Client: What makes this site hard to bind?

Consultant: It asks for several kinds of chemistry at once. The target is a cyanovirin-N domain-containing protein from the fungus Verticillium. Its strands offer backbone hydrogen bonds, while nearby lie charged side chains, polar asparagines and a greasy patch of aromatic rings and proline. A binder has to satisfy each without burying an unpaired charge. Everything we discuss, structures and outcomes alike, is computed, not measured; plausible as it may be, none of it shows that a design really binds.

Client: Here are the two sequences, the binder being a 69-residue miniprotein that serves as the first template.
Target sequence: MHVTKSLTALLALSTGAVSYKIRIFSSRDCSAGGGAAQEINVEDNTCRWNDNLRVNARSFRVLAYGAGRQRAEFYDSGCFPGTSAVIQSFWADGGSDQFKKDRCINLSRVARAYASWSR
Starting binder: QDYDMAVVIKVGGKYYAIYYDKKARKYKLYEGDSPEDPWTEIDPKKNPEIFRKAKRKLEEARARQLRLQ

A model of the two together, with the target as the first chain:
């Protein structure tokens, strides 16, 4: 018996990037009145900051989960340098009791940077 | 600092972080034992393979993000 298989090399250790998606609000309780709101995607193993963010967040809603075992982390300053001041973190994959679609989460401090990390 | 995205990769049990510093007009590259502190800045010229891998991941992530906007 003859079996032919093309062993496509796995140079592609990188899987397609998966993002969690949230809507961030400058107000508490995800209030859209008068306050600014913005939808953002945060790709795994990245941190977003600065020019692409119009809102300094006091609350957010989850719109889409990230990949398995990804954590969403929220920082009160920037991604760098050094230790970001972590406000809160969550499993972003749907396994958290708090990070759930369509829930509003109030942050303990204002968030200015948003990361997703594989654990 | 004047940048919009950073990326972290794991290579050989170490973590590397990269972003493009718009003010300095160059990439900044860091090494750490975890995805958190402490980070130590390292020279891309002395770490060319790591730099190439990190830069590629950063540019790919930036390109994906721009398509969403």
């Amino acid at each position: 018996m003859h079996v032919t298989k093309s062993l496509t090399a796995l140079l592609a250790l990188s899987t397609g990037a998966v993002s969690y998606k949230i809507r961030i609000f400058s107000s508490r309780d995800c209030s859209a009145g008068g306050g600014a709101a913005q939808e953002i995607n945060v790709e795994d193993n990245t941190c977003r900051w600065n020019d692409n963010l119009r809102v300094n967040a006091r609350s957010f809603r989850v719109l889409a989960y990230g990949a398995g075992r990804q954590r969403a982390e929220f920082y009160d300053s920037g991604c760098f340098p050094g230790t970001s001041a972590v406000i809160q973190s969550f499993w972003a994959d749907g396994g958290s009791d708090q990070f759930k679609k369509d829930r509003c989460i109030n942050l303990s401090r204002v968030a200015r940077a948003y990361a997703s990390w594989s654990r | 600092q004047d940048y919009d995205m950073a990326v972290v990769i794991k290579v050989g049990g170490k973590y590397y972080a990269i972003y493009y510093d718009k003010k300095a007009r160059k990439y900044k590259l860091y090494e750490g034992d975890s995805p958190e502190d402490p980070w130590t800045e390292i020279d891309p010229k002395k770490n060319p393979e790591i730099f190439r891998k990190a830069k590629r991941k950063l540019e790919e992530a930036r390109a994906r993000q721009l398509r969403l906007q």

Client: The first candidate carries two mutations, aspartate 4 to glutamate and tyrosine 19 to lysine. Is it predicted to bind the target weaker than the template, or stronger?

Consultant: Weaker, most likely, and by a wide margin, so the template stays. In the template, Asp4, in a loop, pairs backbone to backbone with the target's Trp49, and Tyr19, on the second strand, lies against the target's Phe80. The variant's pose is too uncertain to read new contacts. Lysine probably suits a greasy ring less well than tyrosine, but the two changes can't be separated.

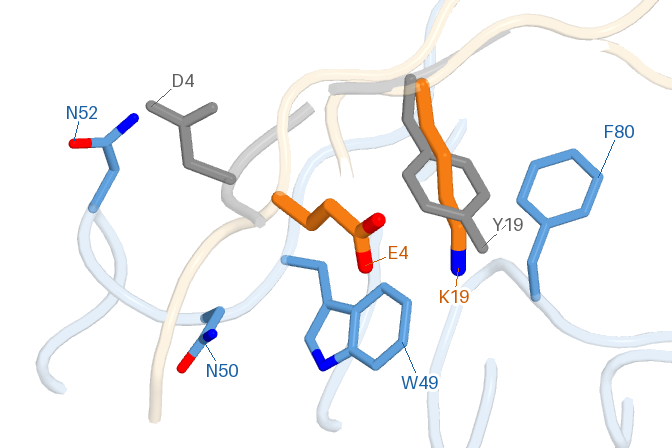
Aspartate 4 to glutamate and tyrosine 19 to lysine, near the target's Trp49, Asn50, Asn52 and Phe80, with the old side chains gray, the new ones orange and the target's residues blue. Throughout, dashed lines are the polar contacts of just the one model drawn; the description keeps to bonds found in a majority of the models.

Client: Quick question: does arginine 64 to glycine make the binder bind the target better?

Consultant: No, it is predicted to bind worse, and the template is kept. Arg64 sits on the helix, where it forms a salt bridge with the target's Glu43. Glycine has no side chain to replace that charge, which probably explains the loss, though the variant's own pose is unsure.

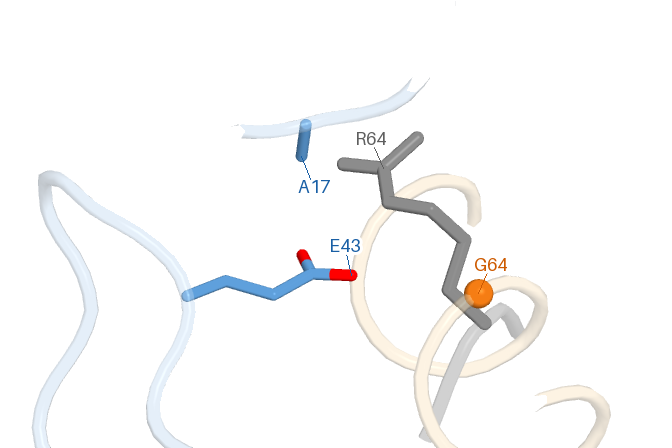
Arginine 64 to glycine, beside the target's Glu43 and Ala17.

Client: Does pairing alanine 6 to glutamate with arginine 64 to lysine disrupt the association?

Consultant: Yes, association is badly disrupted in the prediction; the template stands. Ala6, on the first strand, shares a backbone hydrogen bond with the target's Cys47 and touches Phe80. Glutamate would bring bulk and charge to that greasy spot, a likely problem. Lysine keeps the positive charge opposite Glu43, but this candidate can't show how lysine would do alone, and its contacts aren't reliably modelled.

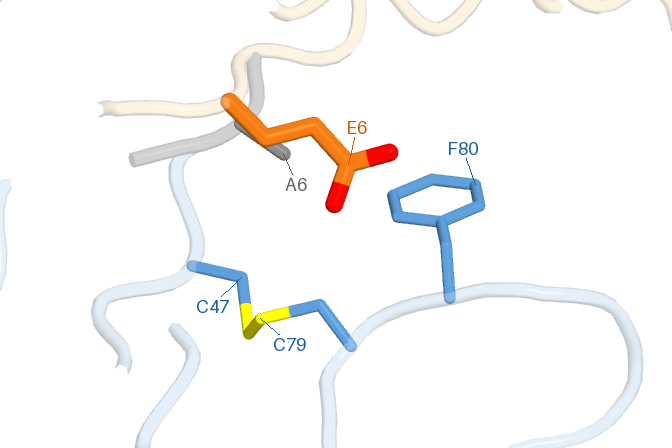
Alanine 6 to glutamate, near the target's Cys47, Cys79 and Phe80.

Client: Is the arginine 64 to histidine variant predicted to bind weaker than the template, or stronger?

Consultant: Weaker, most likely, by a large step, so it isn't carried forward. The residue being replaced is again the salt-bridge partner of the target's Glu43. Histidine is mostly uncharged at neutral pH, so it is probably a poor substitute for arginine there. No dependable pose shows what it touches instead.

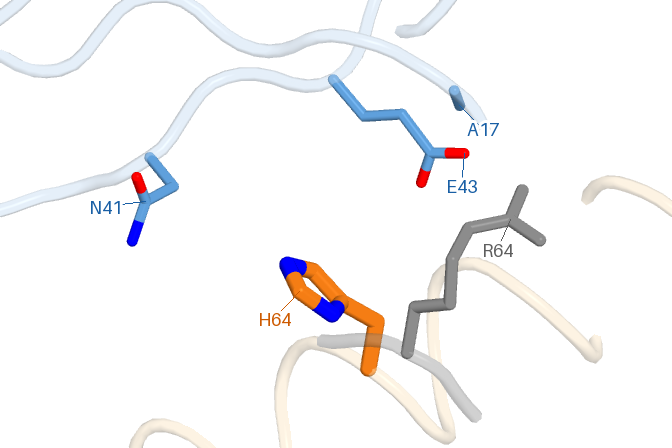
Arginine 64 to histidine, near the target's Glu43, Asn41 and Ala17.

Client: Quick question: do methionine 5 to tyrosine and alanine 61 to arginine, together, improve binding?

Consultant: No, the pair is predicted to bind far worse, and the template is unchanged. Met5, on the first strand, only grazes the target's Thr46, Cys47 and Arg48; Ala61, on the helix, has similarly slight contact with Glu43 and Thr46. Both replacements are larger, so crowding is a fair suspicion. The uncertain pose can't confirm it or say which mutation matters more.

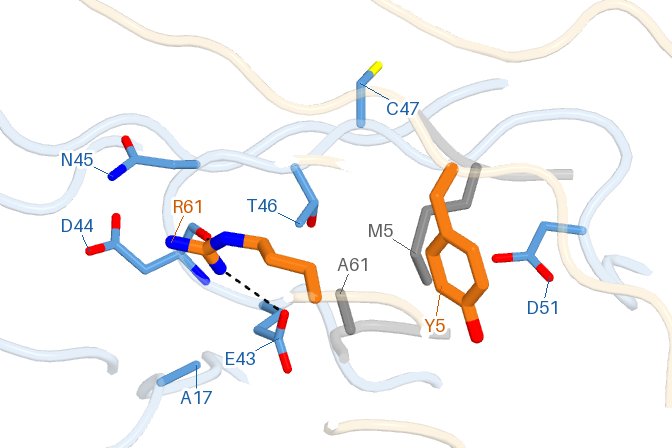
Methionine 5 to tyrosine and alanine 61 to arginine, around the target's Glu43, Asp44, Asn45, Thr46 and Cys47.

Client: Does a candidate with valine 7 to glutamate and tryptophan 39 to valine lose its association with the target?

Consultant: Yes, the association is predicted to be severely disrupted, and the template stays. Val7, on the first strand, packs against the target's Thr46, and Trp39, in a loop, packs against Phe80. Valine offers far less surface than tryptophan and has no ring, a probable cost. Glutamate's share is unknown, as is the variant's actual contact pattern.

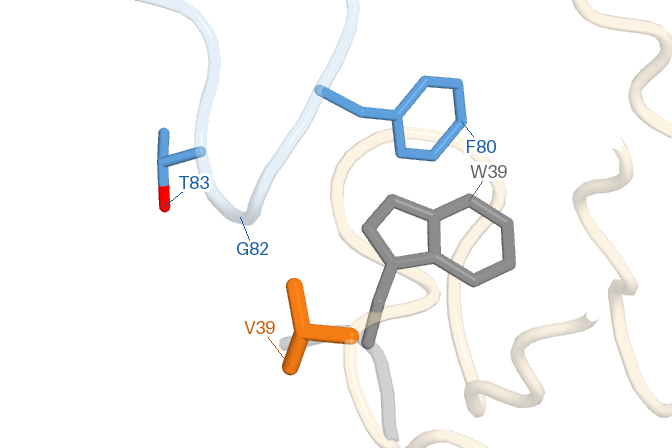
Tryptophan 39 to valine, near the target's Phe80, Gly82 and Thr83.

Client: Next, aspartate 37 to asparagine with arginine 64 to glycine: is that predicted to bind weaker than the template, or stronger?

Consultant: Weaker, most likely, and by a lot; nothing is carried forward. Asp37, in a loop, has no lasting contact with the target, whereas Arg64 holds the salt bridge to Glu43. Glycine at 64 was predicted to be harmful by itself, so losing that charge probably contributes here too. Whether asparagine adds to the damage isn't clear, and the pose gives no firm evidence.

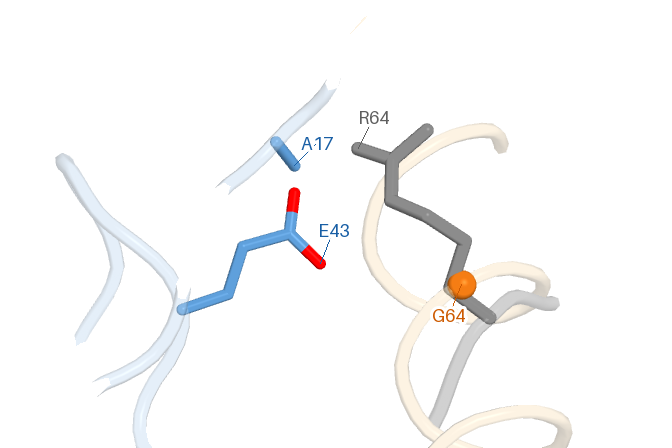
Arginine 64 to glycine, in the candidate that also changes aspartate 37, beside the target's Glu43 and Ala17.

Client: Quick question: does alanine 61 to arginine, on its own, make the binder better?

Consultant: No, it is predicted to bind far worse, so the template holds. Ala61 sits on the helix and makes only light contact with the target's Glu43 and Thr46. A positive charge near Glu43 might sound attractive, but arginine's size is probably the problem where a very small side chain sat. Without a reliable pose, that remains a guess.

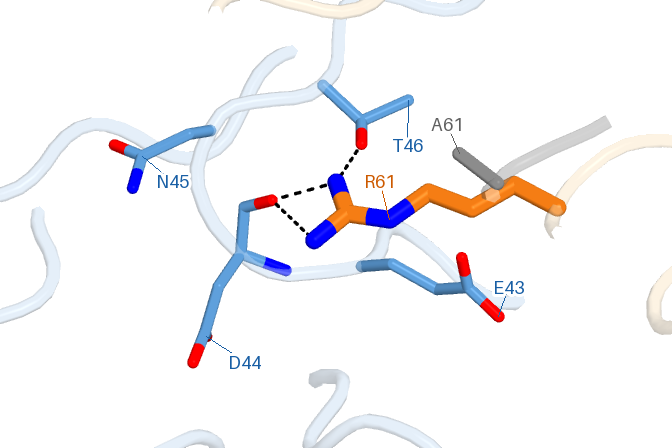
Alanine 61 to arginine, near the target's Glu43, Asp44, Asn45 and Thr46.

Client: Does changing both valine 7 and arginine 64 to leucine disrupt the association?

Consultant: Yes, association is disrupted in the prediction, and the template remains. Val7 packs on the target's Thr46, and Arg64 pairs with Glu43. Leucine can't form a salt bridge, so the change at 64 is a likely contributor. The slightly larger side chain at 7 can't be judged separately, nor are its new contacts clear.

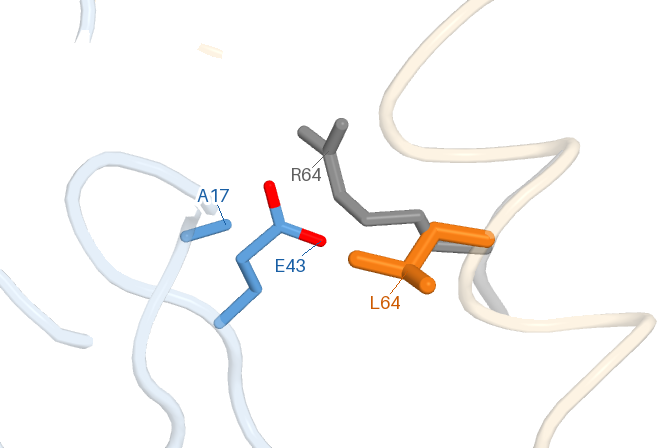
Arginine 64 to leucine, beside the target's Glu43 and Ala17.

Client: Is alanine 6 to glutamine plus tryptophan 39 to phenylalanine predicted to bind weaker than the template, or stronger?

Consultant: Weaker, most likely, and the template is kept. Ala6 and Trp39 both touch the target's Phe80, and Ala6 also has its backbone bond to Cys47. Glutamine is bigger and more polar than alanine, which may suit this greasy patch poorly. Phenylalanine preserves an aromatic ring, though a smaller one; the pair leaves their effects tangled, and the pose is doubtful.

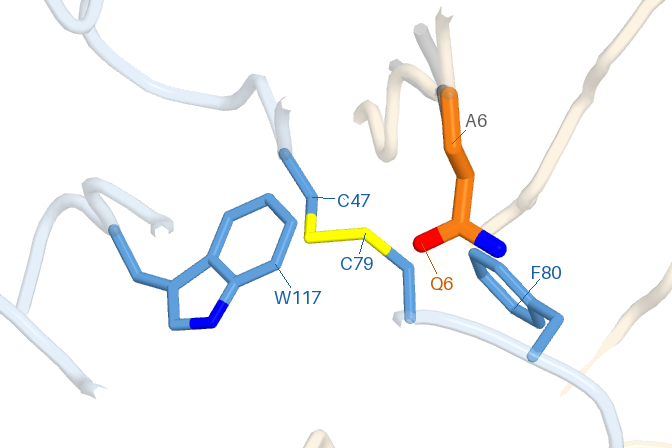
Alanine 6 to glutamine, near the target's Cys47, Cys79, Phe80 and Trp117.

Client: Quick question: do alanine 17 to histidine and lysine 26 to arginine make the binder bind better?

Consultant: Yes, predicted binding goes up sharply, and this candidate becomes the template. Ala17, on the second strand, had only packed on the target's Phe80. His17 hydrogen-bonds to the backbone of Cys79 and packs on Pro81, while Ala6 and Trp39 lose their contact with Phe80. Residue 26, on the third strand, has no steady target contact before or after. The contacts therefore point to histidine, which can offer both polarity and a flat ring, but arginine 26 hasn't been tested apart from it.

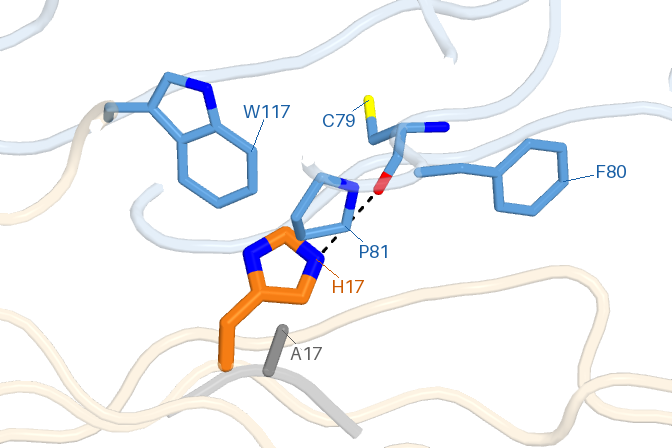
Alanine 17 to histidine, near the target's Cys79, Phe80, Pro81 and Trp117.

Client: On that new template, does aspartate 4 to methionine disrupt the association?

Consultant: No, association is predicted to be about the same, so the template stays. Asp4 pairs through its backbone with the target's Trp49, packs on Trp49 and Asn50, and sits near the like-charged Asp51. Met4 keeps the backbone pairing and packs on all three. That preserved backbone bond may be why the loss of charge matters little.

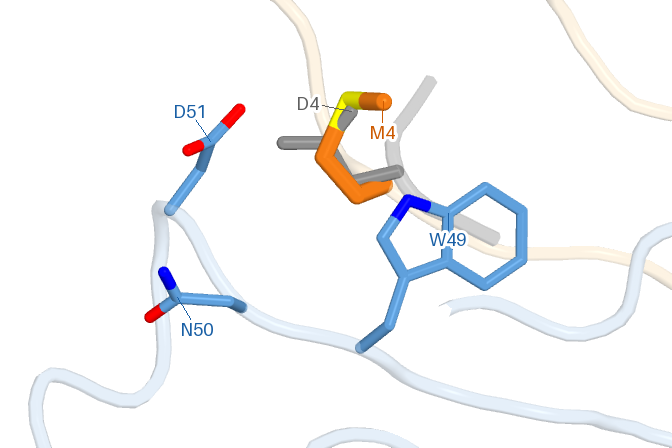
Aspartate 4 to methionine, near the target's Trp49, Asn50 and Asp51.

Client: Is alanine 6 to glycine with glutamate 36 to leucine predicted to bind weaker than the template, or stronger?

Consultant: Probably neither; the two are predicted to be roughly equal, and the template is retained. Gly6 keeps the backbone bond to the target's Cys47 but loses alanine's packing on Trp49. In its loop, Glu36 had a salt bridge with Arg119, though it also sat near the like-charged Glu73; Leu36 packs on Trp117 instead. His17 also loses its hydrogen bond to Cys79. Greasy contact gained at 36 may offset some of these losses.

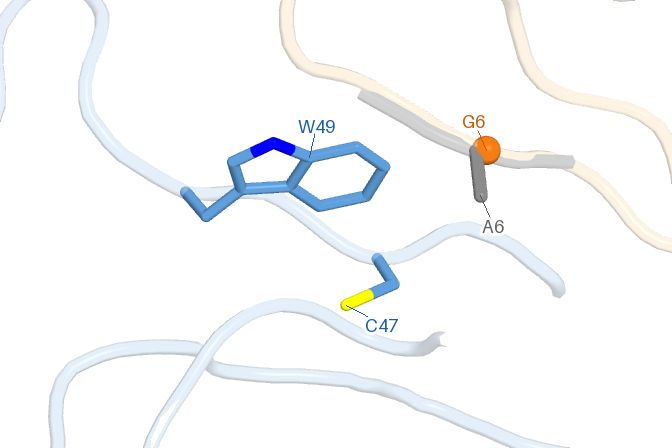
Alanine 6 to glycine, near the target's Cys47 and Trp49.

Client: Quick question: do aspartate 4 to valine and glutamate 36 to tryptophan improve binding?

Consultant: No, the candidate is predicted to bind worse, and the template holds. Val4 keeps the backbone pairing with the target's Trp49 and packs on Trp49 and Asp51, but no longer on Asn50. Trp36 packs on Arg119 without the salt bridge that Glu36 made, a plausible cost. Gln69 also loses its contact with Asn52, and the two mutations can't be ranked against each other.

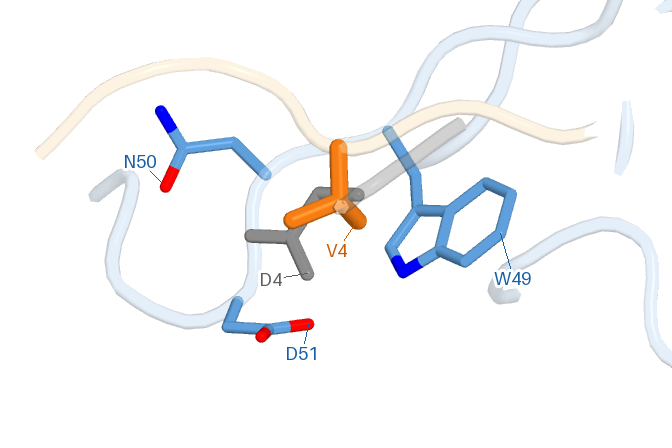
Aspartate 4 to valine, near the target's Trp49, Asn50 and Asp51.

Client: Does aspartate 2 to asparagine disrupt the association?

Consultant: No, association is predicted to be promoted, a clear gain, so asparagine 2 joins the template. Asp2, in the loop near the start of the chain, had only fleeting contact with the target's Asp51, and Asn2 has no steady contact at all. No new bond explains the gain. Removing a negative charge near another may ease repulsion, but that is only an inference.

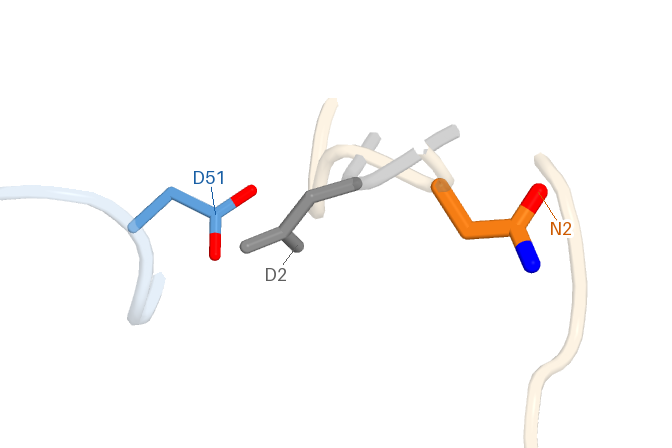
Aspartate 2 to asparagine, near the target's Asp51.

Client: With that template, is methionine 5 to tyrosine plus valine 8 to isoleucine predicted to bind weaker, or stronger?

Consultant: Weaker, most likely, by a large margin; the template is unchanged. Tyr5 packs on the target's Thr46 and Arg48, where Met5 made only slight contact. Ile8 keeps valine's backbone bond to Asn45 and its packing on Trp117, but His17 loses its packing on Cys79. That one loss hardly accounts for so large a drop, so the contacts leave it mostly unexplained.

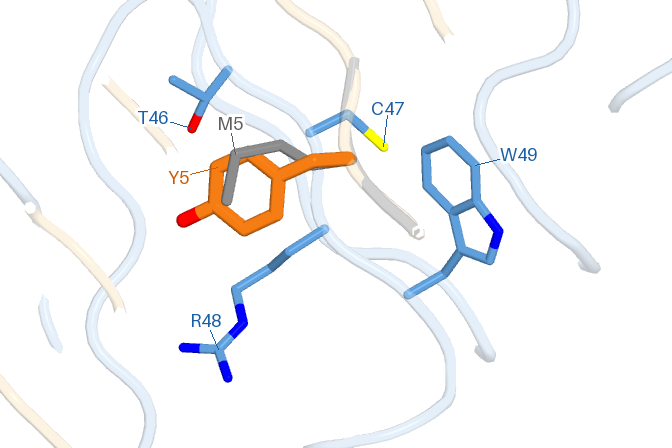
Methionine 5 to tyrosine, near the target's Thr46, Cys47, Arg48 and Trp49.

Client: Quick question: do aspartate 4 to glutamate and lysine 57 to histidine make the binder better?

Consultant: No, predicted binding stays about the same, and the template isn't replaced. Glu4 keeps the backbone pairing with the target's Trp49 and a hydrogen bond to Asn50, but gives up Asp4's contacts with Asp51. Residue 57, on the helix, has no steady target contact in either form. Keeping the acid and the backbone pairing probably makes the swap at 4 a mild one.

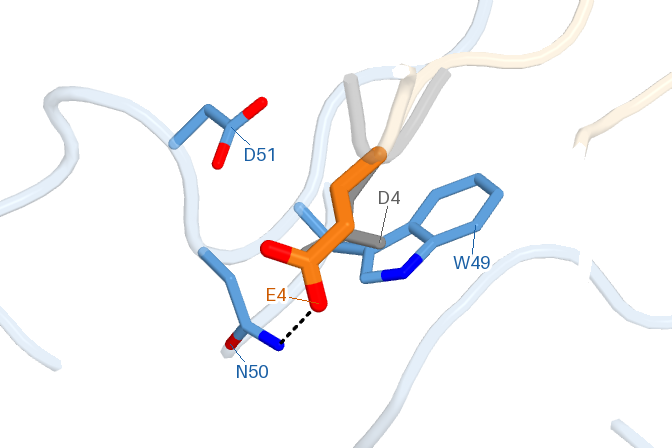
Aspartate 4 to glutamate, near the target's Trp49, Asn50 and Asp51.

Client: Which design stands at the end?

Consultant: The template with histidine 17, arginine 26 and asparagine 2, predicted to bind far better than the starting binder.
Final binder: QNYDMAVVIKVGGKYYHIYYDKKARRYKLYEGDSPEDPWTEIDPKKNPEIFRKAKRKLEEARARQLRLQ

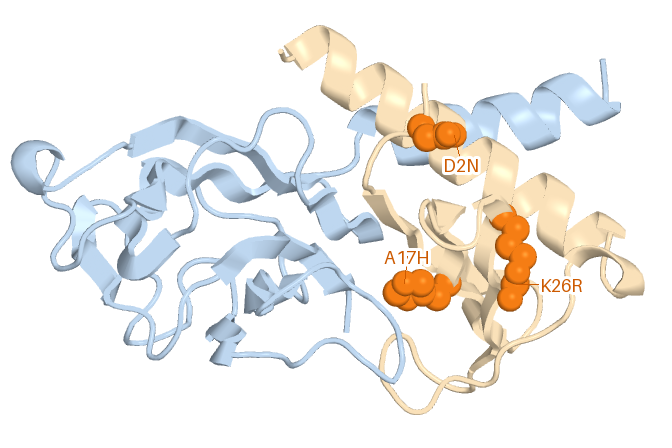
The whole final complex, with the target pale blue, the binder pale orange and the side chains that differ from the start shown as orange spheres.

Client: So what does this target want from a binder?

Consultant: The predictions favor a first strand that pairs with the target through its backbone: binder residues 4, 6 and 8 bond this way to Trp49, Cys47 and Asn45. Position 4 tolerates different side chains while that pairing holds. Position 6 seems to want something small: glycine came through in a pair, while the pairs with glutamate or glutamine fell. Valine suits 7 and 8 in the final model, though their alternatives were tested only in pairs.

Client: And beyond that strand?

Consultant: Position 17 favors histidine, which reaches Cys79, Pro81 and Trp117 on the target, with the caveat that it arrived alongside arginine 26. Tyr19, Tyr30 and Trp39 supply aromatic surface around Pro81; replacing 19 or 39 went badly, but always in company. On the helix, the predictions favor keeping arginine at 64 to answer Glu43, since glycine and histidine each fell short alone, and keeping 61 small. Gln65 and Gln69 provide polar contacts to Asn41, Arg48 and Asn52. Glu36 pairs with Arg119, though leucine there was tolerated in one pair.

Client: What should a designer avoid?

Consultant: The predictions argue against arginine at 61 and against losing the positive charge at 64. They also advise caution with tyrosine at 5, which fell heavily in both pairs that carried it, and with an acid at 2, close to the target's Asp51. New contacts alone are no guarantee of a better predicted binder.